# Substitutions in an antibody Fv against a sigma-E family factor

The target was an RNA polymerase sigma-70 factor of the sigma-E family, from Actinomycetes.

Target sequence: MTLNWDSEFTQLYDRCNESMRFTAFLMCGNWHEAEDVLQSAFLKLYLAGPKLTDHSGIEGYLQQILVRTFIAERRRVRWRREKLTDALPDSLFVAPGAEDGLVVWEALSSMPARQRAVLVLRYWNDLSVEDVATALGCSTGTVKSQSSKGLQTLRHKLGPEFDPSRLGT

Starting Fv, numbered sequentially along each chain: VH: QVQLVQSGAEVKKPGASVKVSCKASGYIFPTYHIHWVRQAPGQGLEWMGRINPSNGRTKYAPRLQDRVTMTRDTSTSTVYMELSSLRSEDTAVYYCARVPKQNLSGDEVWGQGTTVTVSS VL: DVVMTQSPLSLPVTLGQPASISCKSSQSVGMLPVFPALNWFQQRPGQSPRRLIYKASDRDSGVPDRFSGSGSGTDFTLKISRVEAEDVGVYYCMQLVYIPFTFGQGTRLEIK

Predicted structure:
Amino acid sequence: MTLNWDSEFTQLYDRCNESMRFTAFLMCGNWHEAEDVLQSAFLKLYLAGPKLTDHSGIEGYLQQILVRTFIAERRRVRWRREKLTDALPDSLFVAPGAEDGLVVWEALSSMPARQRAVLVLRYWNDLSVEDVATALGCSTGTVKSQSSKGLQTLRHKLGPEFDPSRLGT
Amino acid sequence: QVQLVQSGAEVKKPGASVKVSCKASGYIFPTYHIHWVRQAPGQGLEWMGRINPSNGRTKYAPRLQDRVTMTRDTSTSTVYMELSSLRSEDTAVYYCARVPKQNLSGDEVWGQGTTVTVSS
Amino acid sequence: DVVMTQSPLSLPVTLGQPASISCKSSQSVGMLPVFPALNWFQQRPGQSPRRLIYKASDRDSGVPDRFSGSGSGTDFTLKISRVEAEDVGVYYCMQLVYIPFTFGQGTRLEIK
């Protein structure tokens, strides 16, 4: 049993940061934004932790914070870009010989942020429909609808050979 | 310190079912996926499926999806693999493995294996 | 299914000499551009498999540095810089991108 929040937080960070960082990267599309979203989410958790009465679900709570931080930041970025920008700040870095990765990212980035978040949480983070609904603050029906639409977009962009049921992550 | 301990050897007749348990200790059970892999005598490795213990979500090899069921009991930190309608070709050693989610850093740990023999 | 093809299937090696095992996938296993989902396993006689390498090139803890992995896309290699007697066993590559996850046929390493 942990009696010190600073120690518990450090252990949580060590356990979760890599997975949460890749989750943020898949949602944001670049490492700079992903690090910003991640840092913001961990800070929010750190400040909230002393007020929590039950820490057994803390990883789920962190994931909820991460996703909601991403959604909020995308609204702010999109608003600014609609006013004053003529270029995309985000890019996907592709290793030599990894052309499939670039195509997948291009397909993901064509989606609305909530739809992309649903796919990432469902298939990268392997969350249930119910857990995704909780993280996003929406109904399970909305999660299913967004997932179906996102998968349809991926099939359209990646071609008829793409089968999302075959993805193992 | 991390351990996966599997249930003992089983001898079954064709058409029966087998349920193998895999008890985890030494780590926070829901934070890793558990995979099942089998190995027929003298053969290579065949992935059967995996379960996410935090939510019970499974993915199965398509060849086995009609016969395999994986479940978990978080109160006992135990995963179960049940294979039905057994055939002689199902004779194998069955392994469970704790695998870091998303193939990230972290130690992968394997159970000791459970021999299942299917014969008449 | 993604077919993983290893060569050679039998690899007799003199103690202290290098060994190299090739693994080729029937389709790219680089779903994300920064890390391939390709692992290498060792199975010593009578033992459970043990992961040696993950993400094509990252060594698991406790794995001697004489083991190294490399490659990307469809072509991957496991190297042992100096074979020791304890390295006897069967080596498997495995892709973890597409269901079903699939292993190579195995390469039996023996001391000649």

All structures and outcomes here were computed, and none was tested by experiment.

## VH Thr31Ser

The VH Thr31Ser mutant gained predicted affinity and became the parent. In CDR-H1, threonine and serine alike only grazed target Glu59. The substitution removed a methyl group and kept the hydroxyl, but the contacts did not explain the gain.

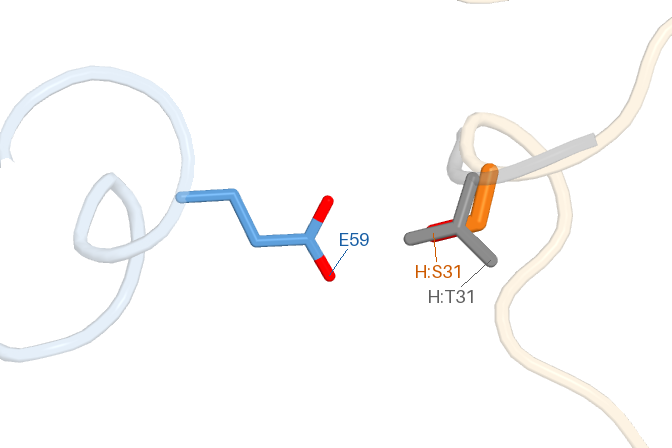
VH Thr31Ser beside target Glu59, with the old side chain gray, the new one orange and target residues blue. Dashes in these pictures mark polar contacts in a single prediction; the text counts only contacts that most of the models share.

## VH Leu104Ser

With VH Leu104Ser, the Fv was predicted to bind far worse. The CDR-H3 leucine had rested against target Glu18, Ser19 and Phe22, whereas the mutant could not be placed reliably. A small polar serine probably could not cover this helical surface, particularly the aromatic ring.

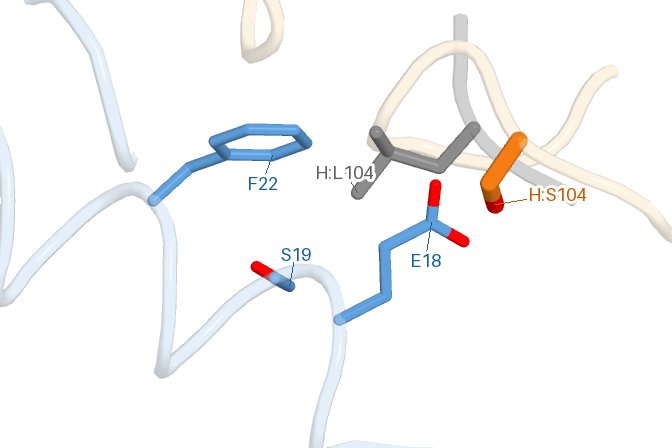
VH Leu104Ser overlaid on the parent's pose, with target Glu18, Ser19 and Phe22.

## VH Asn52Asp

The parent was altered by VH Asn52Asp, and its modelled grip loosened sharply. The CDR-H2 asparagine had hydrogen-bonded to target Asp126; the mutant had no dependable binding geometry. Aspartate is similar in size but lacks the amide donor, and probably set one negative charge against another.

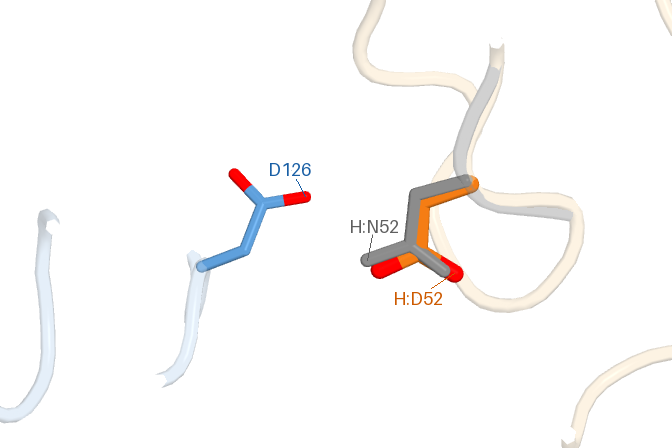
VH Asn52Asp overlaid on the parent's pose, with target Asp126.

## VL Ile99Glu

In this Fv, VL Ile99Glu greatly reduced predicted binding. The CDR-L3 isoleucine had lain against target Arg166 and Gly168, with a main-chain hydrogen bond to the Arg166 backbone. Although glutamate might have paired with that arginine, no trustworthy complex emerged, suggesting that the site needed nonpolar packing.

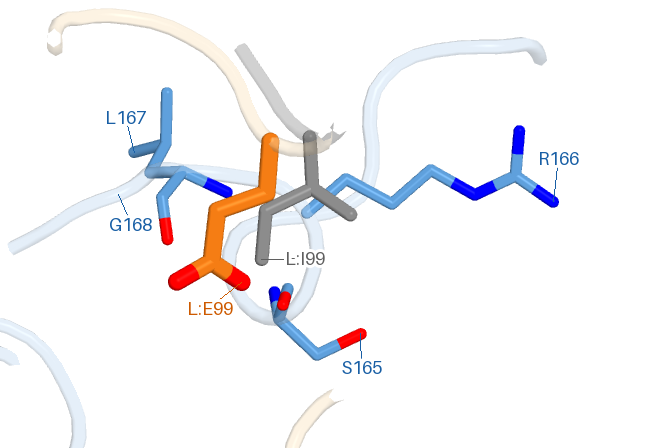
VL Ile99Glu overlaid on the parent's pose, with target Ser165, Arg166, Leu167 and Gly168.

## VH Ser105Leu

The VH Ser105Leu mutant lost much of its predicted affinity. The CDR-H3 serine had hydrogen-bonded to target Glu18 through both backbone and side chain, and with leucine the placement became uncertain. The missing hydroxyl, the added greasy bulk beside a carboxylate, or both may have been responsible.

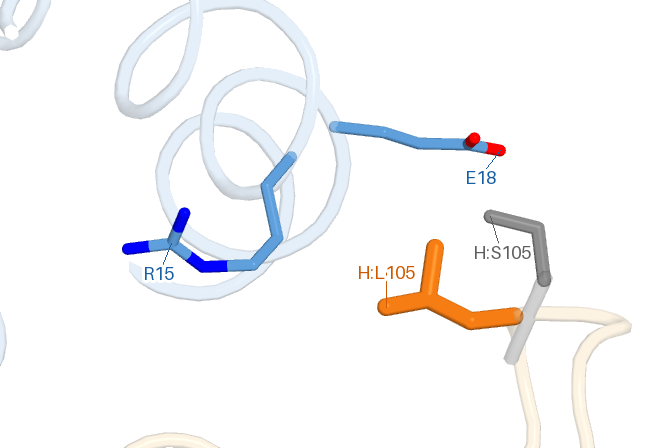
VH Ser105Leu with target Arg15 and Glu18.

## VL Ile99Lys

With VL Ile99Lys, the Fv was expected to bind far worse. The isoleucine's fit against target Arg166 and Gly168 again gave way to an unresolved pose. Repulsion from the arginine could have contributed, but glutamate had also fared badly, so replacing a branched hydrophobe with any long, charged side chain was the likelier problem.

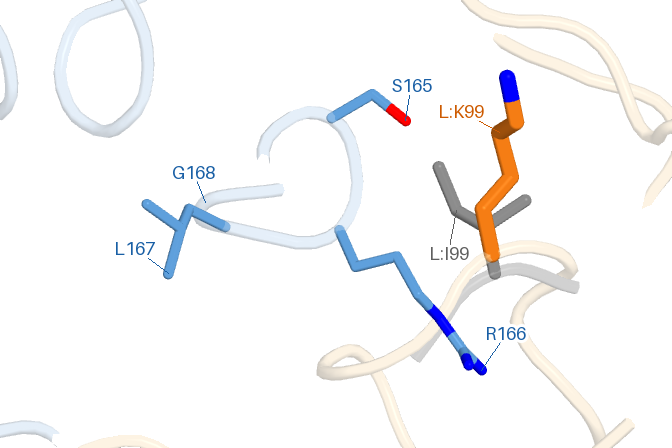
VL Ile99Lys with target Ser165, Arg166, Leu167 and Gly168.

## VL Ser28Asn

VL Ser28Asn left the modelled grip about as it was and was not carried forward. This CDR-L1 position traded a hydrogen bond to the target Gly97 backbone for one to target Asp100. Elsewhere, VH Asn55 lost its bond to the target Asp126 backbone, and VL Lys55 its salt bridge with target Glu18. The new bond may have offset these losses, or they may have mattered little.

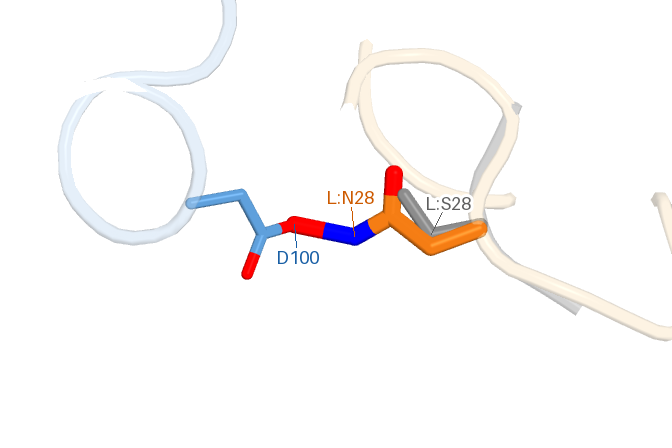
VL Ser28Asn near target Asp100, with the parent overlaid on the mutant's pose.

## VH Gln102Met

VH Gln102Met reduced predicted binding. The CDR-H3 glutamine had hydrogen-bonded to target Ser19 and the Trp124 backbone while leaning on that tryptophan. Methionine packed against target Phe22 and Trp124 but made neither bond. VH His33 also came against target Asp126, while VL Phe35 lost touch with target Trp124. Hydrophobic contact apparently could not replace the amide's polar interactions.

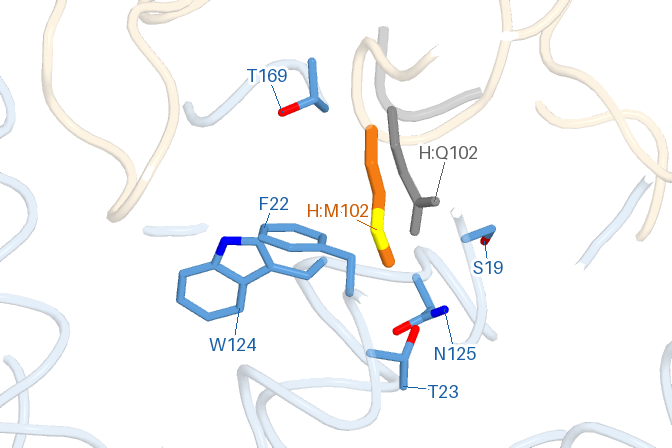
VH Gln102Met with target Ser19, Phe22, Trp124 and their neighbours.

## VH Asn52Tyr

The VH Asn52Tyr mutant suffered a large loss of predicted affinity. Asparagine had bonded to target Asp126, but tyrosine yielded no credible arrangement. Its hydroxyl can donate a hydrogen bond, though at the end of a ring that was probably too large here. Together with the aspartate result, this suggested a need for a compact, neutral donor.

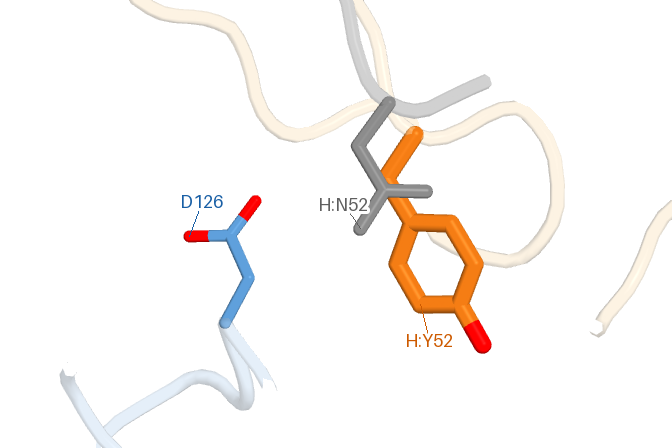
VH Asn52Tyr with target Asp126.

## VH Leu104Phe

With VH Leu104Phe, the Fv was predicted to bind worse. Phenylalanine kept the leucine's contacts with target Glu18, Ser19 and Phe22 and also reached Trp124, while VH His33 gained a hydrogen bond to target Asp126. These additions did not explain the decline. Since serine had cost more, the site seemed to want a hydrophobe, with leucine's shape perhaps fitting better than a flat ring.

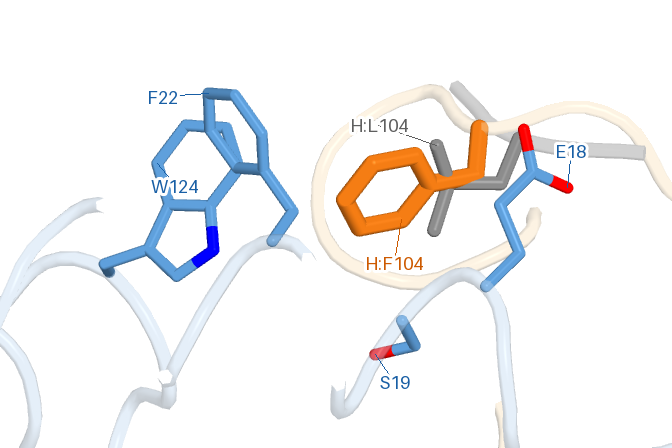
VH Leu104Phe with target Glu18, Ser19, Phe22 and Trp124.

## VL Gly30Phe

The Fv was altered by VL Gly30Phe, and its modelled grip tightened, making this mutant the parent. The CDR-L1 glycine had only brushed target Ala98 and Gly101, whereas phenylalanine settled against target Gly97 and Ala98. Such small residues leave backbone exposed for a ring to cover, which may have outweighed the lost contact between VL Met31 and target Leu167.

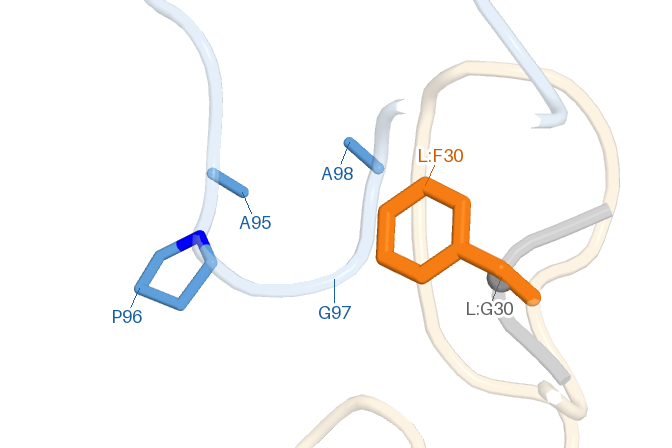
VL Gly30Phe with target Ala95, Pro96, Gly97 and Ala98.

## VL Leu96Ser

In this Fv, VL Leu96Ser strongly boosted predicted binding and joined VH Ser31 and VL Phe30 in the parent. Neither residue at this CDR-L3 position made more than glancing contact with target Gly168.

The differences lay elsewhere. VH Tyr32 now packed against target Arg15, VH Leu104 against target Trp124, and VL Met31 against target Gly168. Meanwhile, VH Ser105 gave up its hydrogen bonds to target Glu18, and VL Leu32 left target Val104. The smaller side chain may have acted indirectly, letting neighbouring loops settle differently. The result also suggested that VH Ser105Leu had suffered more from bulk than from lost bonds.

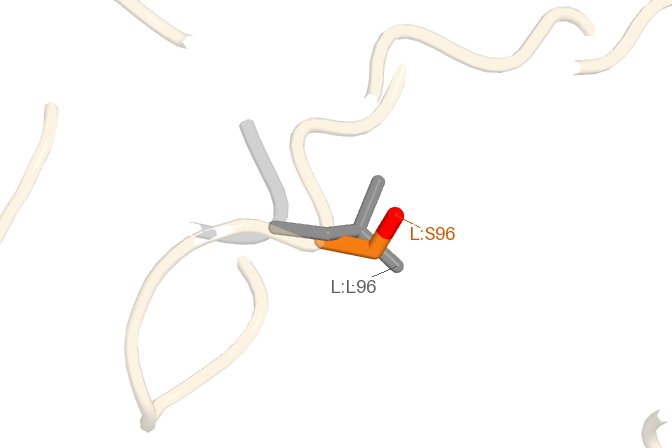
VL Leu96Ser, with no target residue near enough to be drawn.

## VH Pro30Thr

The VH Pro30Thr mutant kept roughly the same predicted affinity, and the parent was retained. Neither residue at this CDR-H1 position touched the target consistently, which probably explained the tolerance. A new hydrogen bond from VH Lys59 to target Thr169 brought no evident benefit.

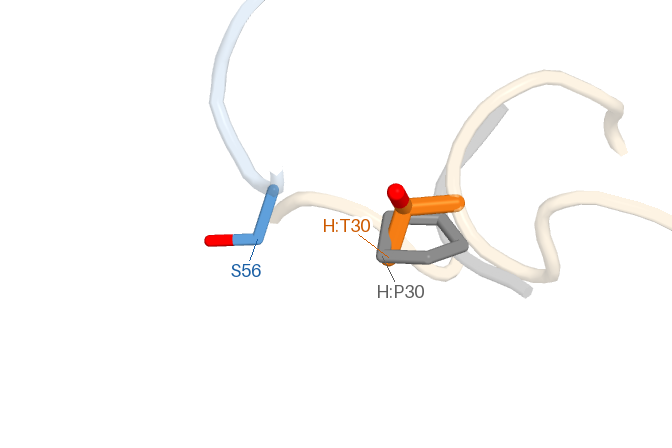
VH Pro30Thr with target Ser56.

## VH Ser31Tyr

With VH Ser31Tyr, the Fv was expected to bind far worse. In the current parent, the serine hydrogen-bonded to target Glu59; tyrosine instead lay against target Arg15 and Glu59. Some packing appeared elsewhere, but VH Lys59 and VL Val97 lost their bonds to the backbones of target Leu167 and Gly168, respectively, and VL Val34 parted from target Phe25. The ring may have disturbed the wider fit, consistent with the earlier preference for serine over the larger threonine.

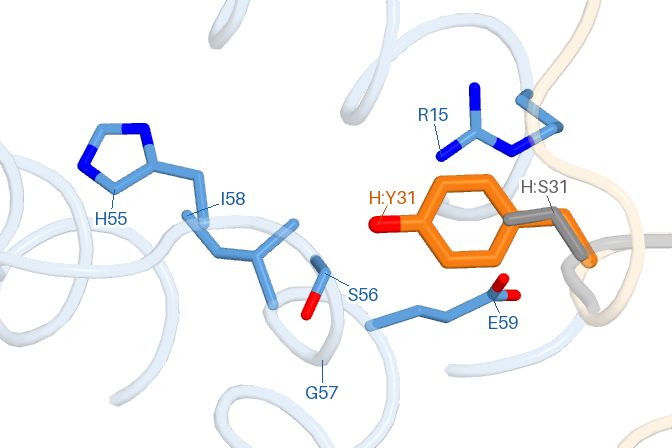
VH Ser31Tyr with target Arg15 and the stretch from His55 to Glu59.

## VL Phe30Ile

VL Phe30Ile greatly loosened the modelled grip. By now the phenylalanine only skimmed target Pro96 and Gly97, yet replacing it shifted the pose. The backbones of VL Ile30 and Leu32 bonded to target Arg166, while VH Tyr32, VH Lys59 and VL Leu32 lost their respective contacts with target Arg15, Leu167 and Leu26. Unlike glycine and phenylalanine, isoleucine branches next to the backbone, which may have reshaped CDR-L1.

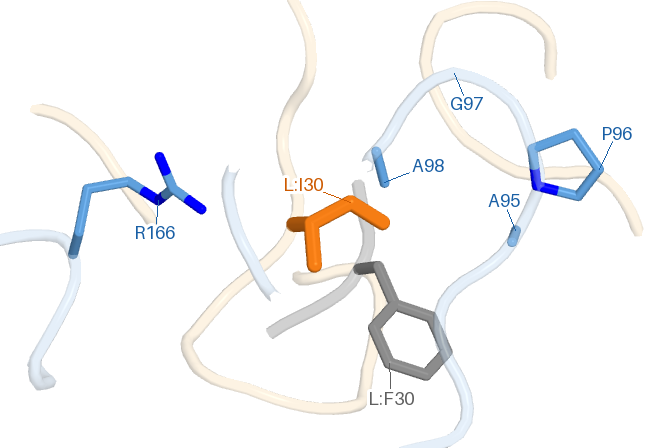
VL Phe30Ile with target Ala95 to Ala98 and Arg166.

## VL Leu32Phe

In this Fv, VL Leu32Phe reduced computed binding. The CDR-L1 leucine had nestled against target Leu26 and Trp124, whereas phenylalanine met target Gly101, Val104 and Trp105. VL Pro33 moved from target Gly101 to Leu26, and VL Val34 lost target Phe25 and Trp31. The ring seemed to fit the leucine's site poorly, upsetting the packing of its neighbours.

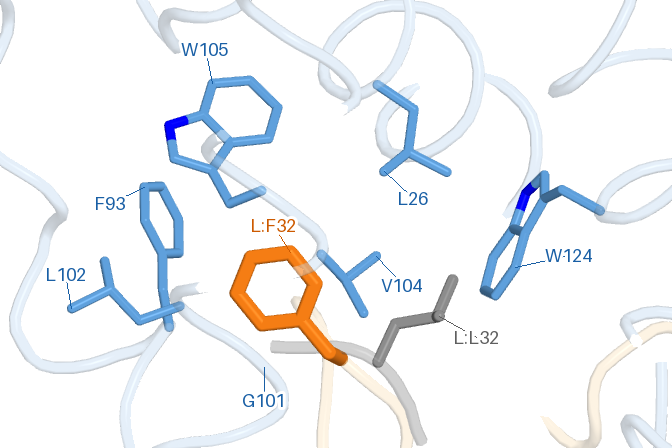
VL Leu32Phe with target Leu26, Gly101, Val104, Trp105, Trp124 and nearby residues.

## VH Lys59Thr

The VH Lys59Thr mutant lost a great deal of predicted affinity. The CDR-H2 lysine had hydrogen-bonded to the backbones of target Ser165 and Leu167, and without it the Fv's position was uncertain. Threonine was probably too short to reach those carbonyls, and it lacked the positive charge that suited them.

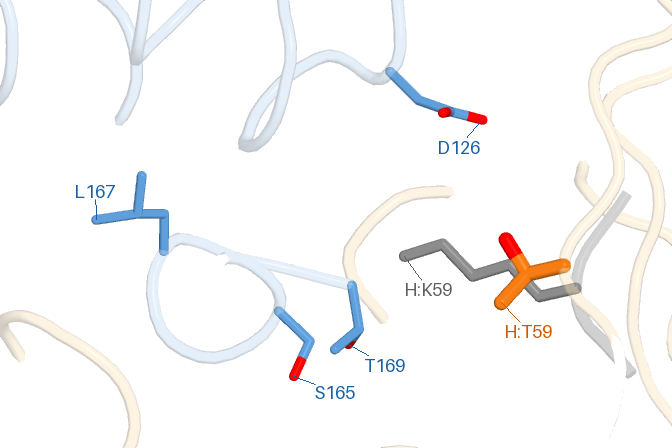
VH Lys59Thr with target Asp126, Ser165, Leu167 and Thr169.

## VH Thr31Ser + VL Gly30Phe + VL Leu96Ser

The best design carried these three substitutions. It was predicted to bind far better than the starting Fv, and its interface was modelled with confidence.

Final Fv: VH: QVQLVQSGAEVKKPGASVKVSCKASGYIFPSYHIHWVRQAPGQGLEWMGRINPSNGRTKYAPRLQDRVTMTRDTSTSTVYMELSSLRSEDTAVYYCARVPKQNLSGDEVWGQGTTVTVSS VL: DVVMTQSPLSLPVTLGQPASISCKSSQSVFMLPVFPALNWFQQRPGQSPRRLIYKASDRDSGVPDRFSGSGSGTDFTLKISRVEAEDVGVYYCMQSVYIPFTFGQGTRLEIK

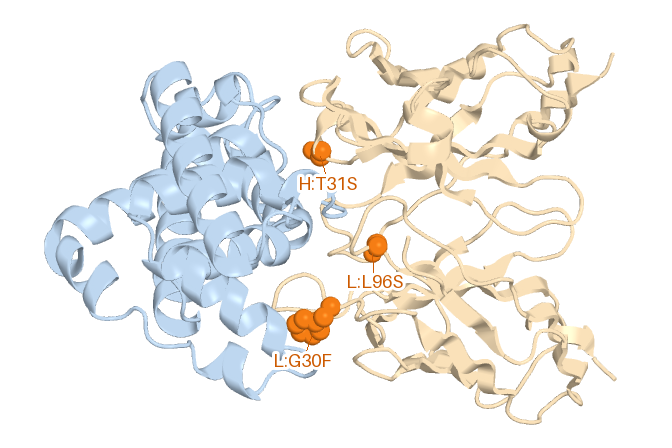
The whole final complex, with the target pale blue, the Fv pale orange and side chains that differ from the start as orange spheres.

## What the predictions favored

Around target Phe22 and Trp124, the predictions favored leucines at VH 104 and VL 32, with a glutamine at VH 102 supplying hydrogen bonds beside the hydrophobic packing. Target Asp126 was best served by a compact, neutral donor, VH Asn52, alongside salt bridges from VH Arg50 and Arg57, which were not varied. The target's C-terminal stretch called for the long reach of VH Lys59 and the nonpolar side chain of VL Ile99.

Around these anchors, the predictions preferred small serines at VH 31, VH 105 and VL 96, and phenylalanine over glycine or isoleucine at VL 30. VH 30 and VL 28 each tolerated the one substitution tried. The changes to avoid were an acid or a large ring facing target Asp126, either charge at VL 99, rings in place of the interface leucines, loss of the amide at VH 102, shortened side chains at VH 59 or VH 104, and added bulk at VH 31 or VH 105.